# Mutating a nanobody against a Caudoviricetes coil containing protein

The surface covered by the binder lay where a helix met neighbouring strands, and it mixed positively charged side chains with nonpolar ones. It belonged to a coil containing protein from unclassified Caudoviricetes, of which the sequence below may be one domain. The binder was a 125-residue nanobody with recognition loops CDR1, CDR2 and CDR3. All structures and binding outcomes here were predicted in silico, not measured.

Target sequence: MITRVSVEFKQGVKVLKKGVSTLEKLESALCKIMCEEKALIYRESLQNGNTLSGIVVDSERRIKLTVKPLHN

Starting nanobody: DVQLVESGGGSVQAGGSLRLSCAASGKTSLIETMGWFRQAPGKEREGVAAGNLKFGETYYADSVKGRFTVSLDNAENTVYLQMNSLKPEDTALYYCAADAVFFEDWIRPNNWDYWGQGTQVTVSS

Backbone model:
Amino acid sequence: MITRVSVEFKQGVKVLKKGVSTLEKLESALCKIMCEEKALIYRESLQNGNTLSGIVVDSERRIKLTVKPLHN
Amino acid sequence: DVQLVESGGGSVQAGGSLRLSCAASGKTSLIETMGWFRQAPGKEREGVAAGNLKFGETYYADSVKGRFTVSLDNAENTVYLQMNSLKPEDTALYYCAADAVFFEDWIRPNNWDYWGQGTQVTVSS
Repeated sequence: MITRVSVEFKQGVKVLKKGVSTLEKLESALCKIMCEEKALIYRESLQNGNTLSGIVVDSERRIKLTVKPLHN
Repeated sequence: DVQLVESGGGSVQAGGSLRLSCAASGKTSLIETMGWFRQAPGKEREGVAAGNLKFGETYYADSVKGRFTVSLDNAENTVYLQMNSLKPEDTALYYCAADAVFFEDWIRPNNWDYWGQGTQVTVSS
């Protein structure tokens, strides 16, 4: 079962922040950033071992969010 | 955006106590984590304590475990730091910080987006 994820926020080629979180805490954050339906889809896909990327708009910035499940 | 305002700093004798407060305003619904950092002159800013708002988990630097307690008031969007058994080594500018994402390496300042201006704590011998 996947419990940890690698999370990266980028703007263009610049890494704004990155690190490891738990799937549960990331899902909580995603529910605030996007709708709950999308957050659930992300959770299910990550549990299946998929790396996900998406665009989050912060004010007028287009931020690329990449989430990778961590095994073990 | 999020604004953070610290209060409660001051001067105290070694062995004394202080309680710091940090109130958040603005887009506070996005905050998942709040915490405290400190910086003494000539040193790098270091993590002191942090709390996760929804899950209630708290984290401490080894140097303050057992002496400092972080607590959170979700209704007021406020984090507190109770500092007991203060030592001269605790003298520093204390900063409140907040972020929309919890990272396991909470203790380093690099992933925290929102910062207060700091409140001075001075502990004399």

Numbering is sequential along each chain and follows no antibody scheme. Each mutant was compared with the parent sequence, meaning the best design up to that point.

## F102M

The CDR3 mutation F102M was predicted to be strongly deleterious. Phe102 had rested against target Lys25 and formed a backbone hydrogen bond to target Ser21, but the mutant could not be placed reliably on the target. Since methionine offers the same backbone groups, the flat ring was probably what mattered.

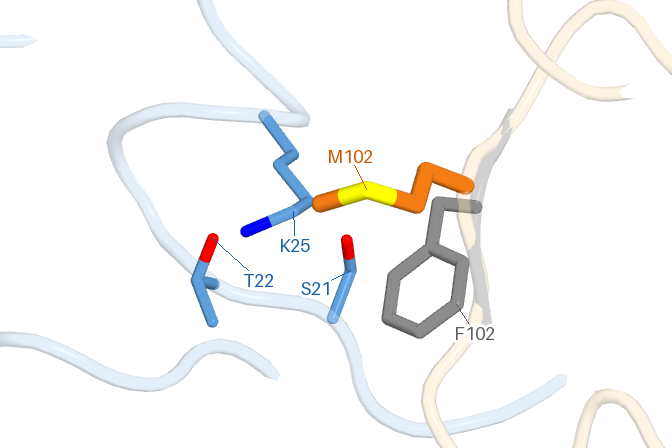
F102M overlaid on the parent pose, with the old side chain gray, the new one orange, and target Ser21, Thr22 and Lys25 blue. Each close-up shows one of several predicted models, with close polar atoms joined by dashes; the description keeps to bonds found in a majority of the models.

## K54D

In CDR2, K54D was predicted to be highly deleterious. Lys54 had only grazed target Ser28, yet reversing its charge left no dependable model of the complex. That slight contact did not explain the loss.

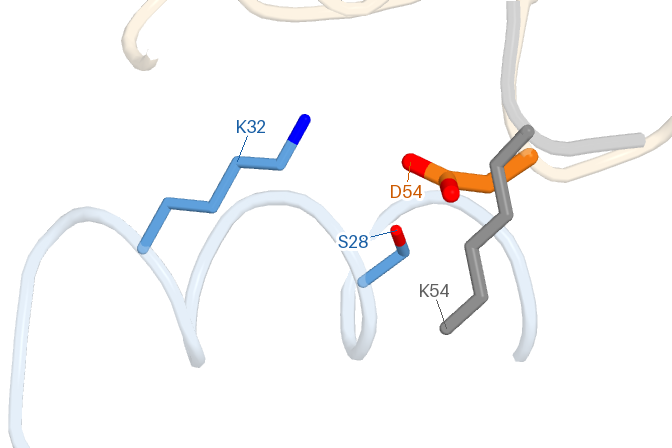
K54D overlaid on the parent pose, with target Ser28 and Lys32.

## D99S

A large deleterious effect was predicted for D99S in CDR3. Asp99 had formed a salt bridge with target Lys17, and the mutant had no well-defined binding mode. Serine is shorter and uncharged, so it presumably could not replace that pairing.

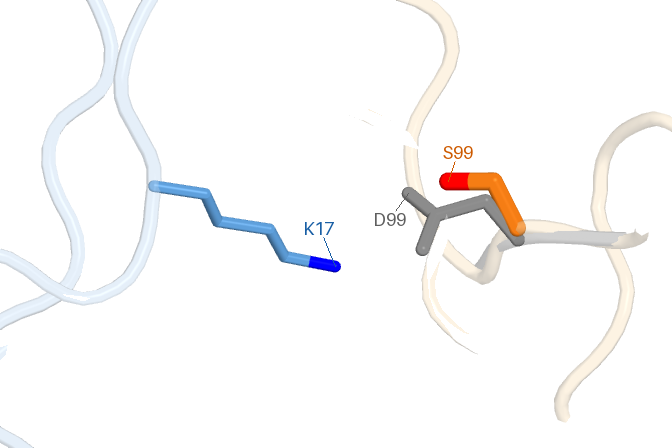
D99S overlaid on the parent pose, with target Lys17.

## E32D

Shortening a CDR1 side chain with E32D was predicted to be deleterious. On the target helix, Glu32 had hydrogen-bonded to Ser28, lain against Ser28, Ala29 and Lys32, and formed a salt bridge with Lys32. Aspartate kept only the salt bridge, probably for lack of reach, and binder Ser29 and Leu30 also lost hold of that lysine.

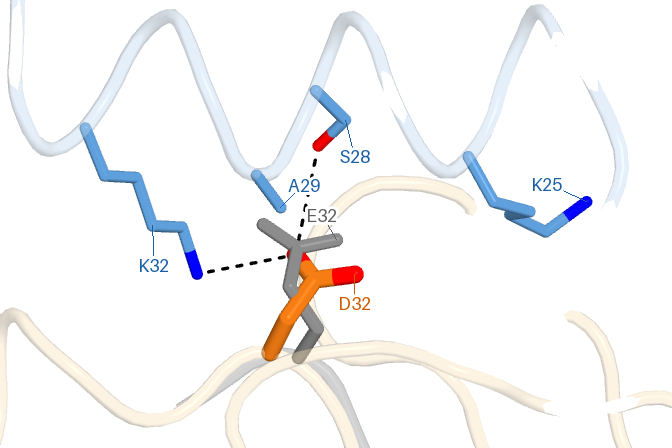
E32D with target Lys25, Ser28, Ala29 and Lys32.

## V101P and E104T

Together, the CDR3 mutations V101P and E104T were predicted to be strongly deleterious. Val101 had touched target Phe9, while Glu104 had paired with target Arg4 and met target Val20 through packing and a backbone hydrogen bond. No reliable complex emerged. Either proline's rigidity or the lost charge could have been responsible.

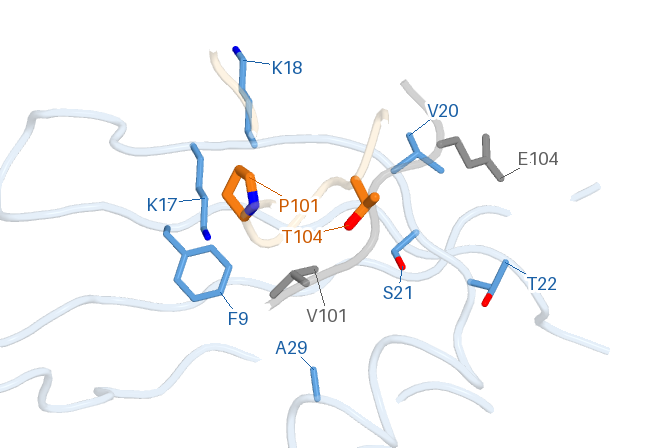
V101P and E104T overlaid on the parent pose, with target residues including Phe9 and Val20.

## I31A

The prediction for I31A in CDR1 was deleterious. The backbone of Ile31 had hydrogen-bonded to target Lys32, whereas alanine made no lasting contact. Binder Leu30 left that lysine, Ser29 traded its hydrogen bond there for packing, and Glu32 no longer lay against target Ser28. The bulkier isoleucine may have held the loop in shape.

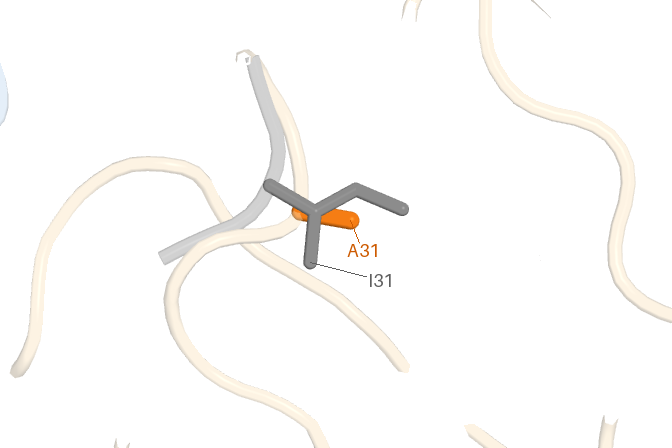
I31A, with no target residue close enough to be drawn.

## N111W

Introducing tryptophan into CDR3 with N111W was predicted to be highly deleterious. Asn111 had leaned on target Lys17 and hydrogen-bonded to the backbone of target Lys18. The mutant's placement was uncertain, perhaps because a large ring could not fit where the small amide met the strand.

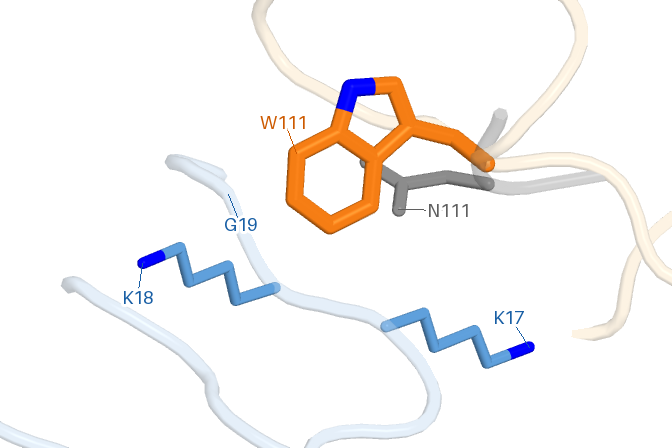
N111W overlaid on the parent pose, with target Lys17, Lys18 and Gly19.

## N111R

At the same position, N111R was predicted to be strongly deleterious. It too gave no trustworthy complex. Repulsion from target Lys17 may have contributed, but the tryptophan and arginine results together suggested a need for asparagine's size and hydrogen-bonding geometry.

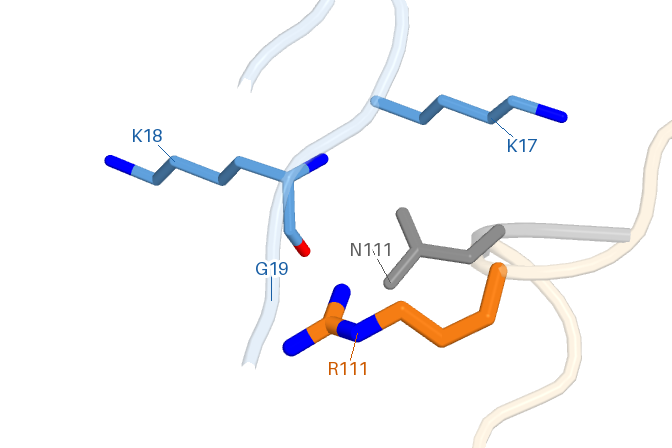
N111R overlaid on the parent pose, with target Lys17, Lys18 and Gly19.

## F55H and N111E

Combining F55H in CDR2 with N111E in CDR3 was predicted to be severely deleterious. Phe55 had covered Glu24, Lys25 and Ser28 of the target helix, and the mutant had no clear docking position. Losing Asn111's bond to the target backbone was a plausible cause, although the two effects could not be separated.

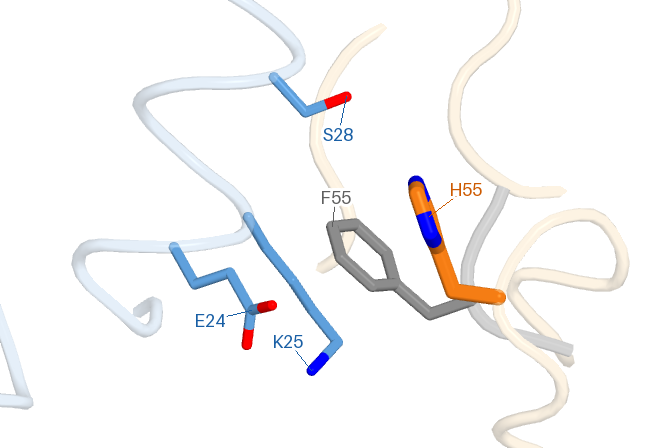
F55H overlaid on the parent pose, with target Glu24, Lys25 and Ser28.

## F55D and V101F

The pairing of F55D in CDR2 and V101F in CDR3 was predicted to be beneficial, and this mutant replaced the starting design as the parent sequence. Asp55 exchanged the ring's packing on the helix for a salt bridge with target Lys25. Where valine had reached only target Phe9, Phe101 also met Leu26, Ala29, Ile33 and Leu65.

Nearby, binder Phe103 shifted from target Val7 to Phe9, Asn111 gained a backbone hydrogen bond to target Lys17, and Ser29 lost its bond to target Lys32. Both charge pairing and fuller burial of nonpolar surface could have helped, but neither mutation was tested alone.

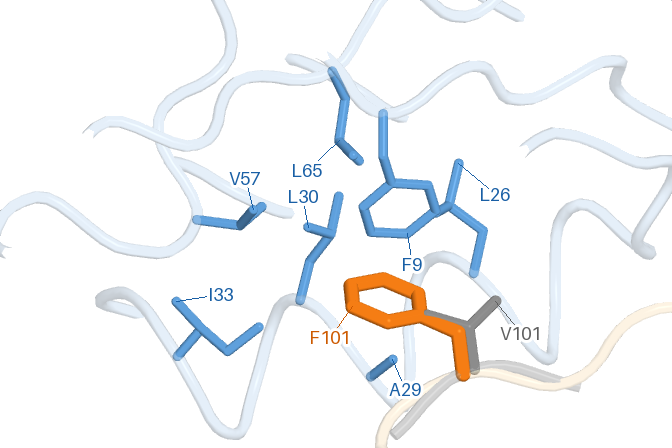
V101F with target Phe9, Leu26, Ala29, Leu30, Ile33, Val57 and Leu65.

## E32I and F102L

With E32I in CDR1 and F102L in CDR3, the predicted effect was strongly deleterious, and the complex could not be modelled with confidence. Isoleucine could not reproduce Glu32's polar bonds to target Ser28 and Lys32, and leucine removed the ring beside target Lys25. Either loss might have sufficed, given the earlier mutants at these positions.

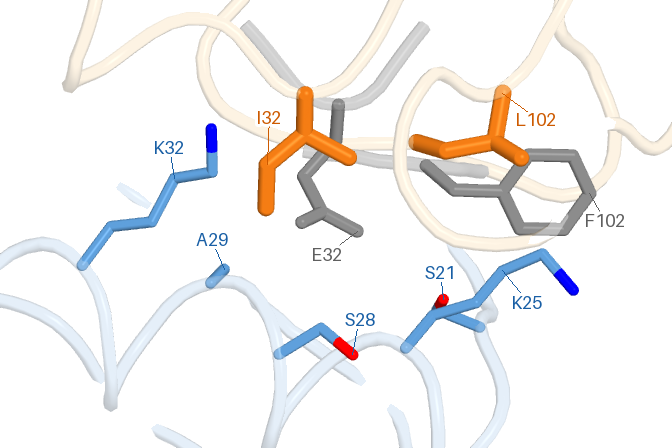
E32I and F102L with target Ser21, Lys25, Ser28, Ala29 and Lys32.

## L53V

The CDR2 mutation L53V was predicted to be beneficial and joined the parent sequence. Neither leucine nor valine made a persistent contact with the target, so the interface offered no explanation. An effect on loop shape was one possibility.

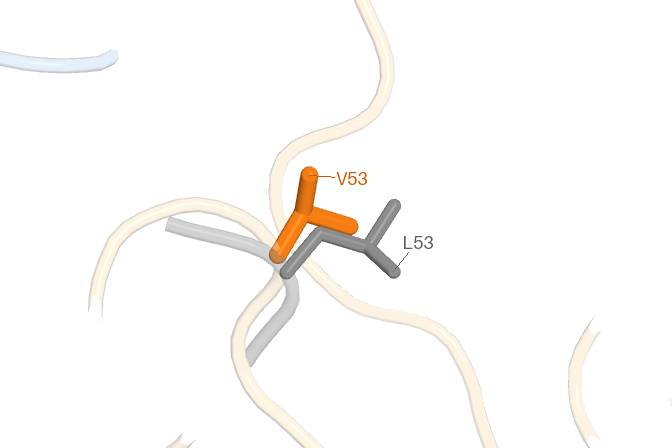
L53V, with no target residue near enough to be shown.

## S29T

In CDR1, S29T was predicted to be neutral and was not retained. Serine and threonine both merely brushed target Lys32, so the added methyl group apparently had little to act on.

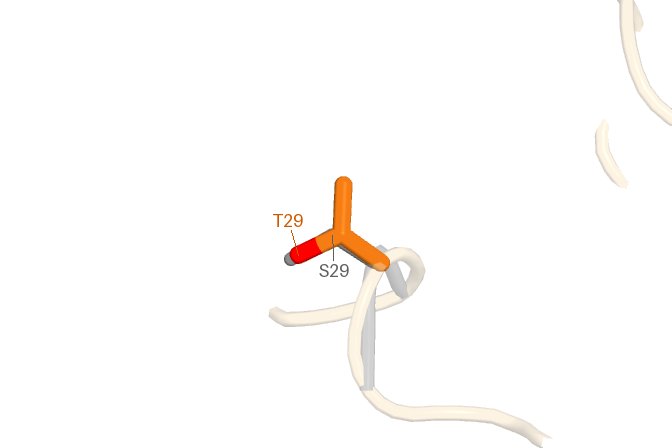
S29T, with no target residue within drawing distance.

## N110D

A neutral effect was predicted for N110D in CDR3, and the parent sequence stayed unchanged. Like asparagine, aspartate hardly reached target Lys17, and it formed no salt bridge. Packing of binder Glu32 on target Ala29 and of Asn111 on target Lys17 disappeared at no evident cost.

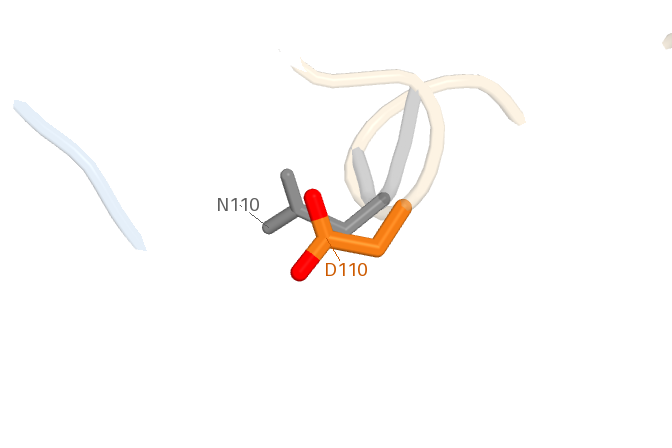
N110D, with no target residue close enough to appear.

## K54D in a different parent sequence

Added to F55D, V101F and L53V, the mutation K54D was predicted to be beneficial and was carried forward. Lys54 had only skimmed target Ser28, whereas Asp54 pressed against it, hydrogen-bonded to it and formed a salt bridge with target Lys32. Binder Glu32 gave up those same polar bonds and moved from target Ala29 to Lys25, while Phe103 regained target Val7.

An acid suited this lysine-rich helix, yet the same mutation had been predicted to be highly deleterious in the starting design. The intervening mutations may have anchored the nanobody or adjusted CDR2 enough for aspartate to find its partners.

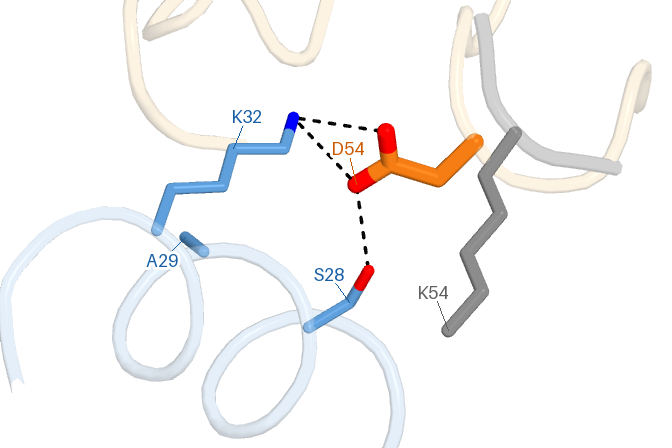
K54D with target Ser28, Ala29 and Lys32.

## D113Y

The CDR3 mutation D113Y was predicted to be strongly deleterious. Tyrosine abandoned Asp113's salt bridge with target Lys17 for packing and a hydrogen bond with Arg61, in a target loop. Binder Asn111 also lost target Lys17 and Lys18, and Asp54 lost its packing on target Ser28. The new contacts apparently could not compensate for those along the strand.

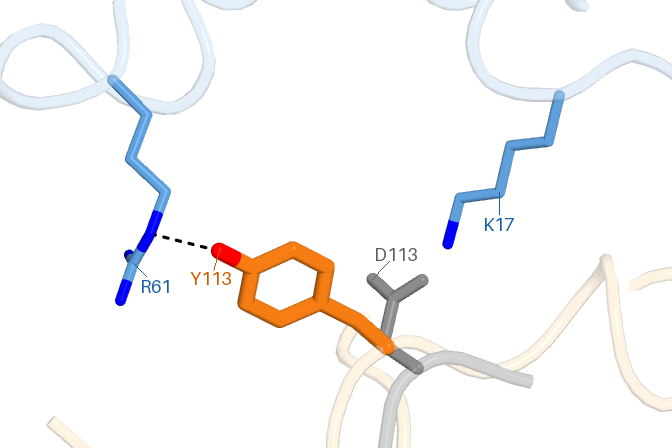
D113Y with target Lys17 and Arg61.

## The design with L53V, K54D, F55D and V101F

The best design carried L53V, K54D, F55D and V101F. It was predicted to bind far better than the starting nanobody, and its interface was modelled with confidence.

Final sequence: DVQLVESGGGSVQAGGSLRLSCAASGKTSLIETMGWFRQAPGKEREGVAAGNVDDGETYYADSVKGRFTVSLDNAENTVYLQMNSLKPEDTALYYCAADAFFFEDWIRPNNWDYWGQGTQVTVSS

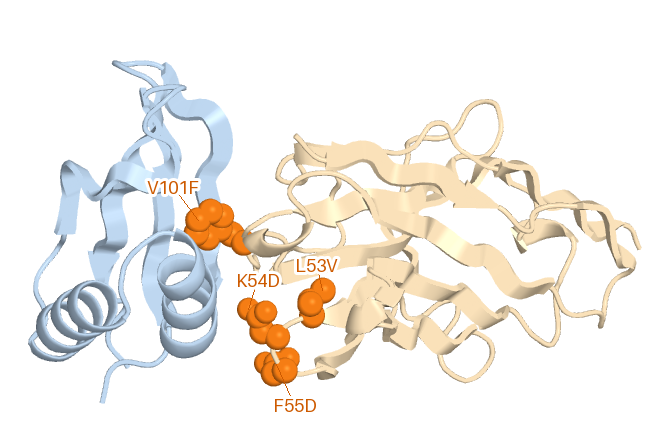
The final complex, with the target pale blue, the binder pale orange and the side chains that differ from the start as orange spheres.

## What the predictions favored

The predictions favored an aromatic centre surrounded by acids. In CDR3, Phe101 lay between helix and strands against target Phe9, Leu26, Ala29 and Val57, Phe102 rested on target Lys25, and Phe103 covered the strands. Around them, Asp54 paired with target Lys32, Asp55 and Glu57 with target Lys25, Asp99 and Asp113 with target Lys17, and Glu104 with target Arg4. Isoleucine at binder position 31, glutamate at 32, valine at 53 and asparagine at 111 were preferred to the alternatives tried.

The changes to avoid were removing the ring of Phe102, trimming Ile31 or Glu32, enlarging Asn111, and neutralizing the acids facing target Lys17. Negative charge alone was not enough: it made no predicted difference at binder position 110, and it helped at position 54 only after other mutations were in place.